Side-chain replacements in an antibody Fv modeled against a Halopelagius protein

A helical tyrosine, approached by both antibody chains, is the most distinctive residue of this site on the halobacterial output domain-containing protein from Halopelagius. Just before it runs a loop rich in proline, leucine and aspartate. All structures and binding effects described here are computed, and none has been checked by experiment.

Target sequence (possibly one domain of the protein): MESNESPHNRYEVGDEEATVAVVTAVAQEEGRDPLDLPPLYGTIDPDVLEAVARSEVGDEYWVAFSYCGYRVEVKSTGTVTVTP

Starting Fv: VH: EVQLVESGGGLVQPGGSLRLSCAASGFTFSDYLMHWVRQAPGKGLEWVASINPEEDFTSYADSVKGRFTISADTSKNTAYLQMNSLRAEDTAVYYCARHMGKGKDPSKEYSGFDYWGQGTLVTVSS VL: DIQMTQSPSSLSASVGDRVTITCRASQSILDFLAWYQQKPGKAPKLLIYSASSLQSGVPSRFSGSRSGTDFTLTISSLQPEDFATYYCQQHLSPPTFGQGTKVEIK

Computed backbone of the complex, before any changes:
């Protein structure tokens, strides 16, 4: 099985809060400083993001939303996907 | 000149309701997040609620969820805070504040609350 | 919630003193930190944004810095008009404030 390392649009929450992960992922896609982006909590409830990212339920699920002109998906696996 | 003017404070009994207004001028209202921040007498600052008028998206502190509703009327450049089921611990000066942002200037950053109103006092007492 | 632990709660200082106030975030907030000054009966006033950037019209004796999750506000030479209460605030997530630091005349 090949290791899947997404070069441009796939990120991980890791040990960070989901908000930090999303903001830094979108900033990286924009090629800009995170402070150049509007506040994420003006677009989606951060408690929803954190609940999904920290979930331990069996089946994979996600939340998707628009932020800074991107479609952002945060999966229960901790994966953040940022698509133009 | 950017101005924020709060109104609607007053004395109310526990369980009562009040509606606060924040009239904004001097900027394109829909381009900025707006916040309500409160300060109980002799205490520190506590964020209450935010609205993104462009997306009509709202967020709330846990202490007020289900009781308070933030809204905005972009045609009047005004944010509102509807406060229901008021409790003694809601007694505070309520400020509205603007989140610093770009507006139409791409060189500005989104950081901090750069303009505040002078506040309106809400007292919840029997 | 991201907690901001501000210290000290109060301090006494003389005009001309160097004053340092610290905030620690409970997790990484990058540079999403602001400092405010509040005088009695007045609204807070933004001093520092983006952890270290000086807001327009704020005297250069004020400065801010970050080391990891530790943030510092410094007043290099305290002036009479600087006696006030100071708050830090993170705004990476729904905003939270430190509990405040009252700077009093010695």

The prefixes H: and L: mark heavy- and light-chain residues, and unprefixed residues belong to the target. Numbering is sequential along each chain. Each design is made from, and compared with, the parent sequence, meaning the best so far.

Design 1. L:L92W is predicted to impair binding severely. In the parent, this CDR-L3 leucine rests against Thr19 and Val20 on a target helix, but the variant cannot be placed reliably. A rigid indole may be too bulky for this spot.

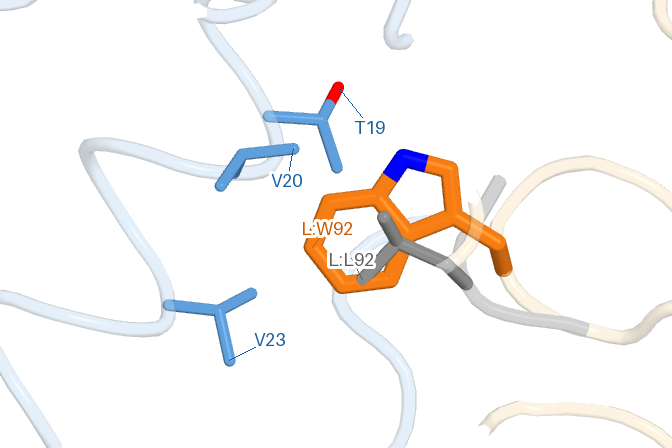
L:L92W is shown near Thr19, Val20 and Val23, with the old side chain gray, the new one orange and target residues blue. In every panel, a dashed line is a polar contact in that particular model; the text counts only contacts that most of the models share.

Design 2. With L:L30E + L:F32S + L:L92V, computed binding goes down sharply. In CDR-L1, L:Leu30 covers Pro34, while L:Phe32 covers Pro34 and Leu35. No dependable complex emerges. Polar replacements here and a shorter side chain beside Thr19 plausibly erode hydrophobic packing, although their effects cannot be separated.

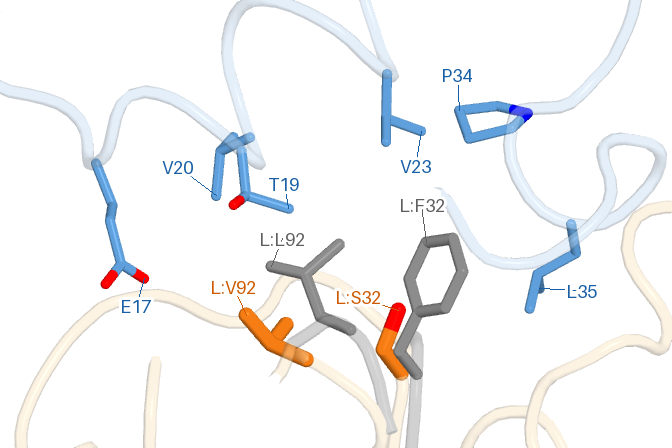
L:L92V and L:F32S are overlaid on the parent's pose near Thr19, Val20, Pro34 and Leu35.

Design 3. L:D31M + L:P95T is predicted to be strongly deleterious. L:Asp31 only grazes Leu35, whereas L:Pro95 in CDR-L3 lies against Tyr41. Removing the proline might loosen that loop, but the new geometry is uncertain and either replacement could be responsible.

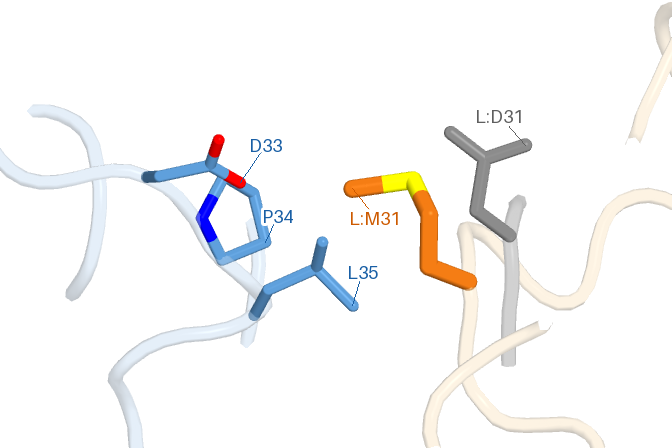
L:D31M is shown with Asp33, Pro34 and Leu35.

Design 4. The H:F57Y + L:P95F variant is expected to be a much weaker binder. H:Phe57 in CDR-H2 originally lies along Tyr41 through Asp45. The added hydroxyl, or the large ring replacing L:Pro95, could disturb the fit around Tyr41, but the model is too uncertain to tell.

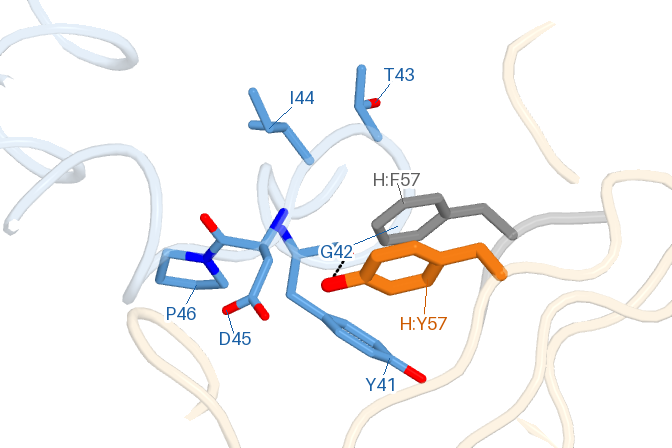
H:F57Y is shown beside Tyr41 through Pro46.

Design 5. H:H99E sends computed binding far down. The CDR-H3 histidine touches Pro39 and hydrogen-bonds to Tyr41. In this background, glutamate yields no trustworthy binding geometry, so the contacts leave the loss unexplained.

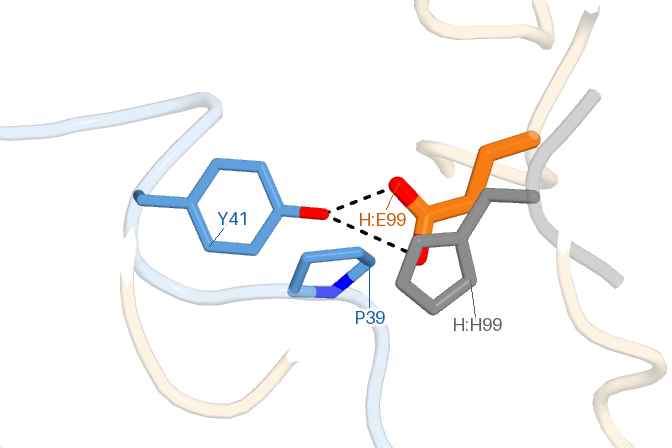
H:H99E is shown with Pro39 and Tyr41.

Design 6. H:S59R + L:L30R is predicted to impair binding greatly. H:Ser59 in CDR-H2 sits at the edge of Tyr41, and L:Leu30 gives Pro34 a nonpolar partner. Long, charged side chains may fit poorly at either place, though their positions remain unresolved.

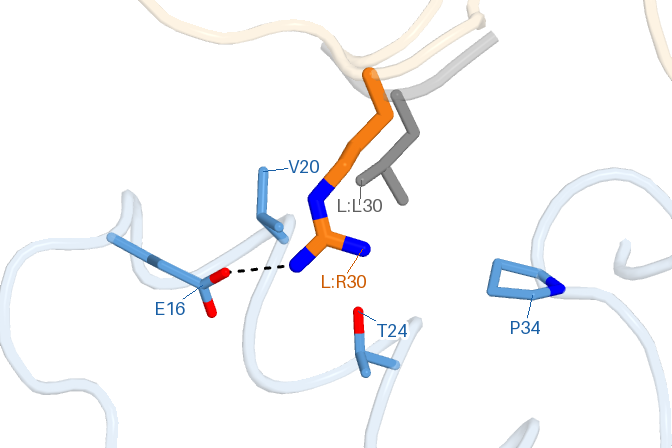
L:L30R is shown among Glu16, Val20, Thr24 and Pro34.

Design 7. For H:L33P + H:S59R + L:L92R, computed binding drops steeply. The replacements remove leucines that meet Pro39 (from CDR-H1) and Thr19 and Val20 (from CDR-L3), and no clear binding mode remains. Lost packing, added charge or backbone strain from proline could each contribute. The starting Fv is still the parent sequence.

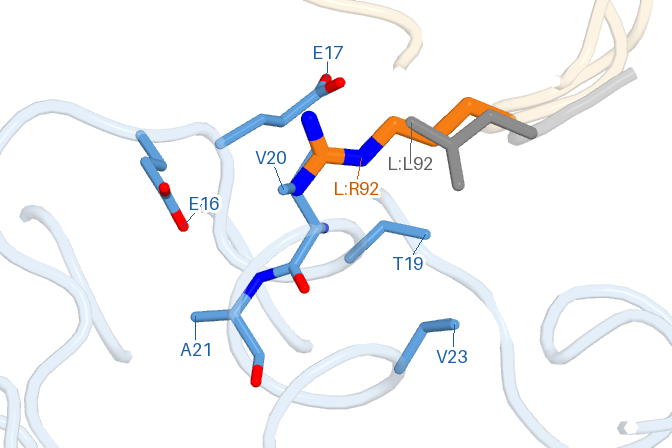
L:L92R is overlaid on the parent's pose near Glu17, Thr19, Val20 and Val23.

Design 8. L:P94L is predicted to improve binding greatly. Like the proline, this CDR-L3 leucine contacts Tyr41 and Pro46, and elsewhere H:Ser59 gains a hydrogen bond to the Tyr41 backbone. Leucine may fill the same nonpolar space more fully or let the Fv settle more favorably. This design becomes the parent sequence.

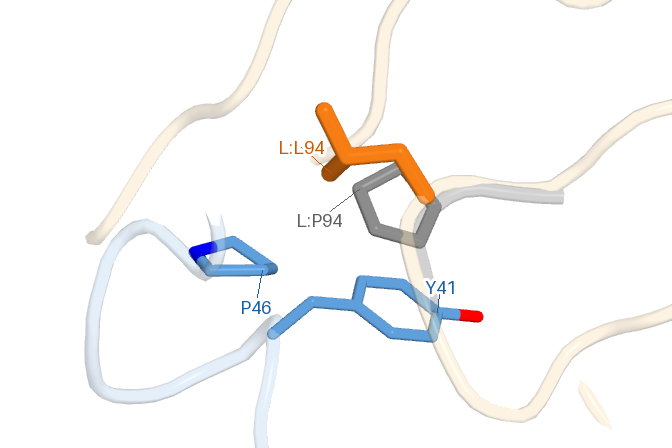
L:P94L is shown with Tyr41 and Pro46.

Design 9. H:F113Y + L:L30H + L:S93N is expected to give a far weaker binder and is not retained. In the parent, L:Leu30 meets Val20 and Pro34, while H:Phe113 and L:Ser93 lightly brush Tyr41. The variant has no reliable placement. Extra polarity against these largely nonpolar surfaces is one possible cause.

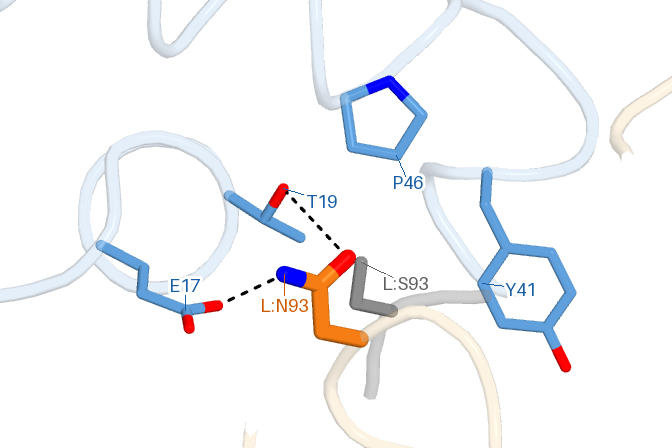
L:S93N is shown with Glu17, Thr19, Tyr41 and Pro46.

Design 10. Computed binding goes down markedly with H:F57L + L:F32S + L:L94I, and the parent stands. H:Leu57 keeps Gly42 and Thr43 but gives up Tyr41 and Ile44. L:Ser32 loses Pro34 and scarcely reaches Leu35, and L:Ile94 holds Pro46 but loses Tyr41. Thinner packing probably explains the decline, though no single replacement can be blamed.

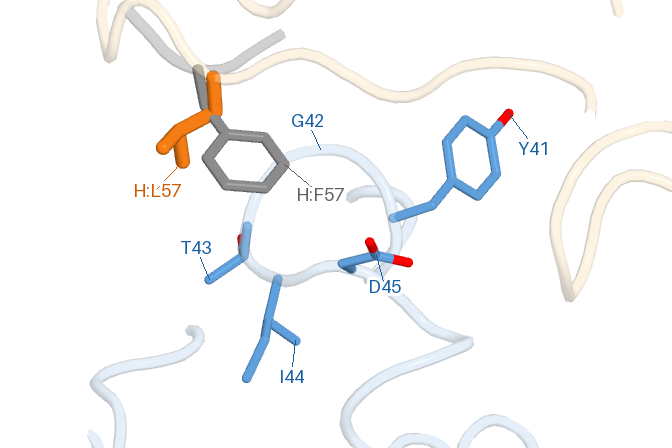
H:F57L is shown beside Tyr41 through Asp45.

Design 11. H:G103R is predicted to be highly deleterious, so the parent is kept. The CDR-H3 glycine has no persistent target contact, and the arginine merely skims Pro38. The H:Pro106 backbone gains a hydrogen bond to Arg32, and L:Asp31 settles against Leu35. However, packing is lost between H:Leu33 and Tyr41, H:Asn52 and Gly42, and H:Lys102 and Asp36. In this background, the arginine seems to shift the interface without finding a partner of its own.

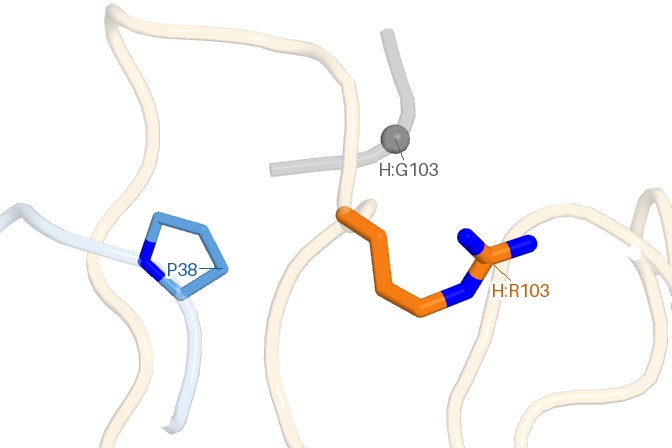
H:G103R is shown near Pro38, with the parent overlaid on the new pose.

Design 12. L:L92F is predicted to impair binding substantially and is discarded. Phenylalanine keeps the leucine's contacts with Thr19 and Val20 and adds Val23, so contacts alone do not explain the result. Together with design 1, it suggests that aromatic bulk fits this helix face poorly.

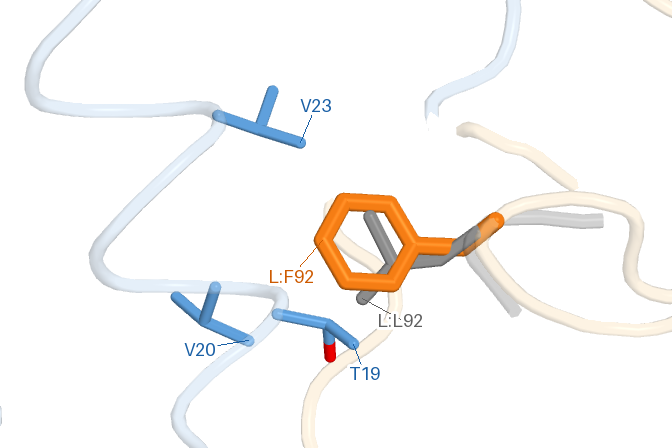
L:L92F is shown with Thr19, Val20 and Val23.

Design 13. L:S93I is predicted to be roughly neutral, leaving the parent unchanged. Serine makes glancing contact with Thr19, Tyr41 and Pro46, whereas isoleucine presses against Glu17, Thr19 and Pro46. H:Glu109 also comes near Asp33, and repulsion between them may offset the added packing.

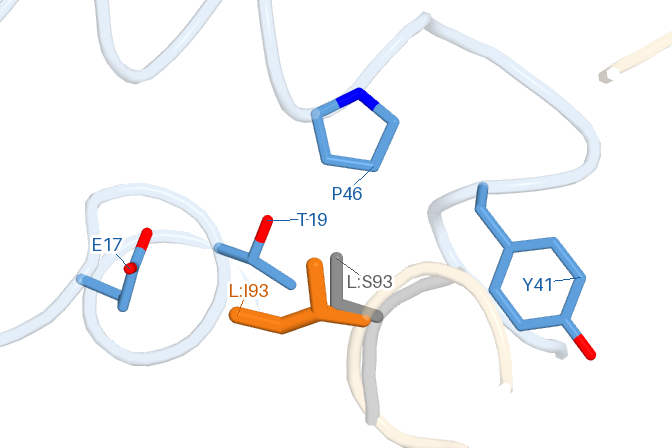
L:S93I is shown with Glu17, Thr19, Tyr41 and Pro46.

Design 14. With H:G101W + H:Y110F, both in CDR-H3, computed binding goes up. Where glycine makes no lasting contact, tryptophan spreads over Pro38, Pro39, Gly42 and Thr43, a surface that plausibly suits a flat ring. H:Phe110 keeps the tyrosine's packing along Asp36 through Pro39 but lacks its backbone hydrogen bond to Leu35. Elsewhere, L:Asp31 closes on Leu35 and L:Ser93 on Pro46, while H:Ser59 loses its bond to Tyr41 and H:Lys102 its packing and salt bridge with Asp36. Both replacements enter the parent sequence.

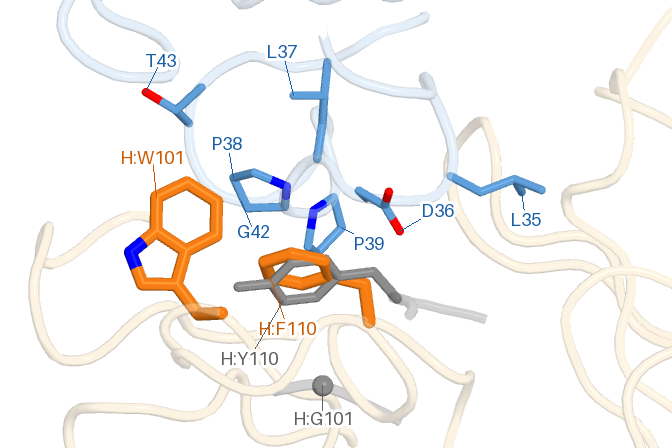
H:G101W and H:Y110F are shown with Leu35 through Pro39, Gly42 and Thr43.

Design 15. The H:H99E + H:G103R + L:S53T variant is expected to be a stronger binder and becomes the parent sequence. H:Glu99 preserves the histidine's contacts with Pro39 and Tyr41, including the hydrogen bond. H:Arg103, unlike glycine, reaches the target and forms a salt bridge with Asp36, despite lying near Arg32. L:Thr53, like serine, makes no sustained contact, while H:Phe57 and L:His91 gain packing against Tyr41. Each heavy-chain replacement alone lowers computed binding in an earlier parent, so context appears to matter. The arginine may benefit from H:Lys102 having released Asp36, but no replacement can be credited individually.

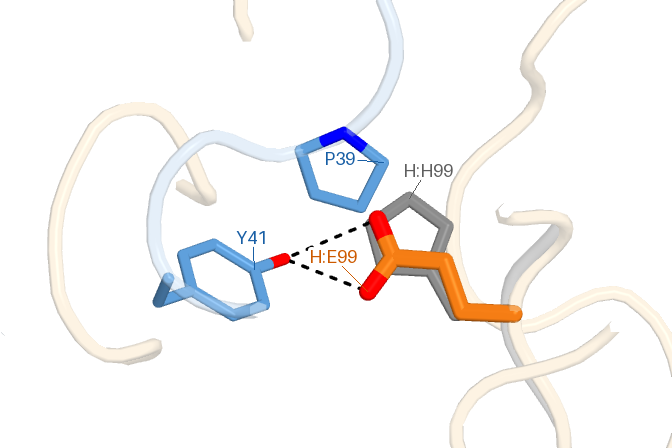
H:H99E is shown beside Pro39 and Tyr41.

Design 16. The reversion H:F110Y leaves computed binding essentially unchanged and is not adopted. Both rings lie along Asp36, Leu37 and Pro38, and tyrosine also reaches Pro39. The hydroxyl seems unimportant, which indirectly points to H:Trp101 as the source of the gain in design 14.

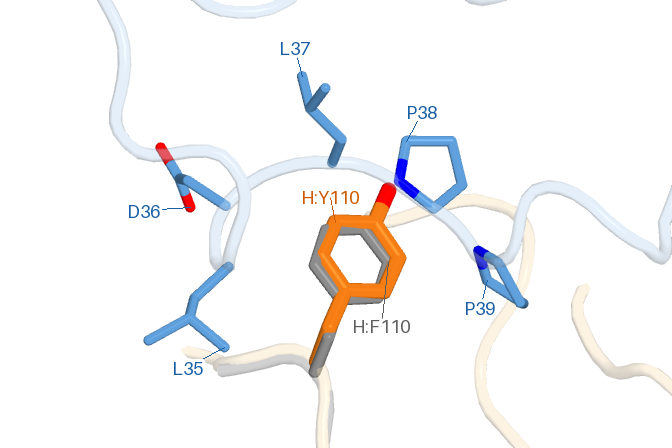
H:F110Y is shown with Leu35 through Pro39.

The best overall is design 15, which carries H:H99E + H:G101W + H:G103R + H:Y110F + L:S53T + L:P94L. Its interface is modeled with confidence, and it is expected to be a much stronger binder than the starting Fv.

Final Fv: VH: EVQLVESGGGLVQPGGSLRLSCAASGFTFSDYLMHWVRQAPGKGLEWVASINPEEDFTSYADSVKGRFTISADTSKNTAYLQMNSLRAEDTAVYYCAREMWKRKDPSKEFSGFDYWGQGTLVTVSS VL: DIQMTQSPSSLSASVGDRVTITCRASQSILDFLAWYQQKPGKAPKLLIYSASTLQSGVPSRFSGSRSGTDFTLTISSLQPEDFATYYCQQHLSLPTFGQGTKVEIK

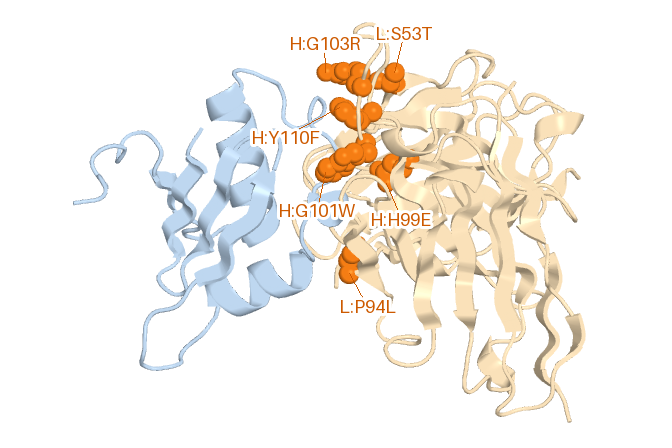
The whole final complex shows the target in pale blue, the Fv in pale orange and side chains differing from the start as orange spheres.

The predictions favor a binder that encloses Tyr41. Leucine at L:94 gives the clearest individual gain, joining H:Leu33, H:His35, H:Phe57, L:His91 and L:Pro95 around the tyrosine. A hydrogen-bonding side chain at H:99 completes the enclosure, and H:Asn52 holds the adjacent Gly42 backbone. Along the target loop, the favored partners are mainly hydrophobic: L:Leu30 and L:Phe32 on the Pro34 and Leu35 patch, phenylalanine or tyrosine at H:110, and tryptophan at H:101 over Pro38 and Pro39. Leucine remains preferred at L:92, beside Thr19.

The predictions disfavor aromatic residues at L:92. Less conclusively, because the evidence comes from combined replacements, they also disfavor polar residues at L:30 and L:32 and the loss of L:Pro95. H:Glu99 and H:Arg103 are favored only together, alongside L:Thr53 in the remodeled CDR-H3 background, so neither should be assumed to help alone.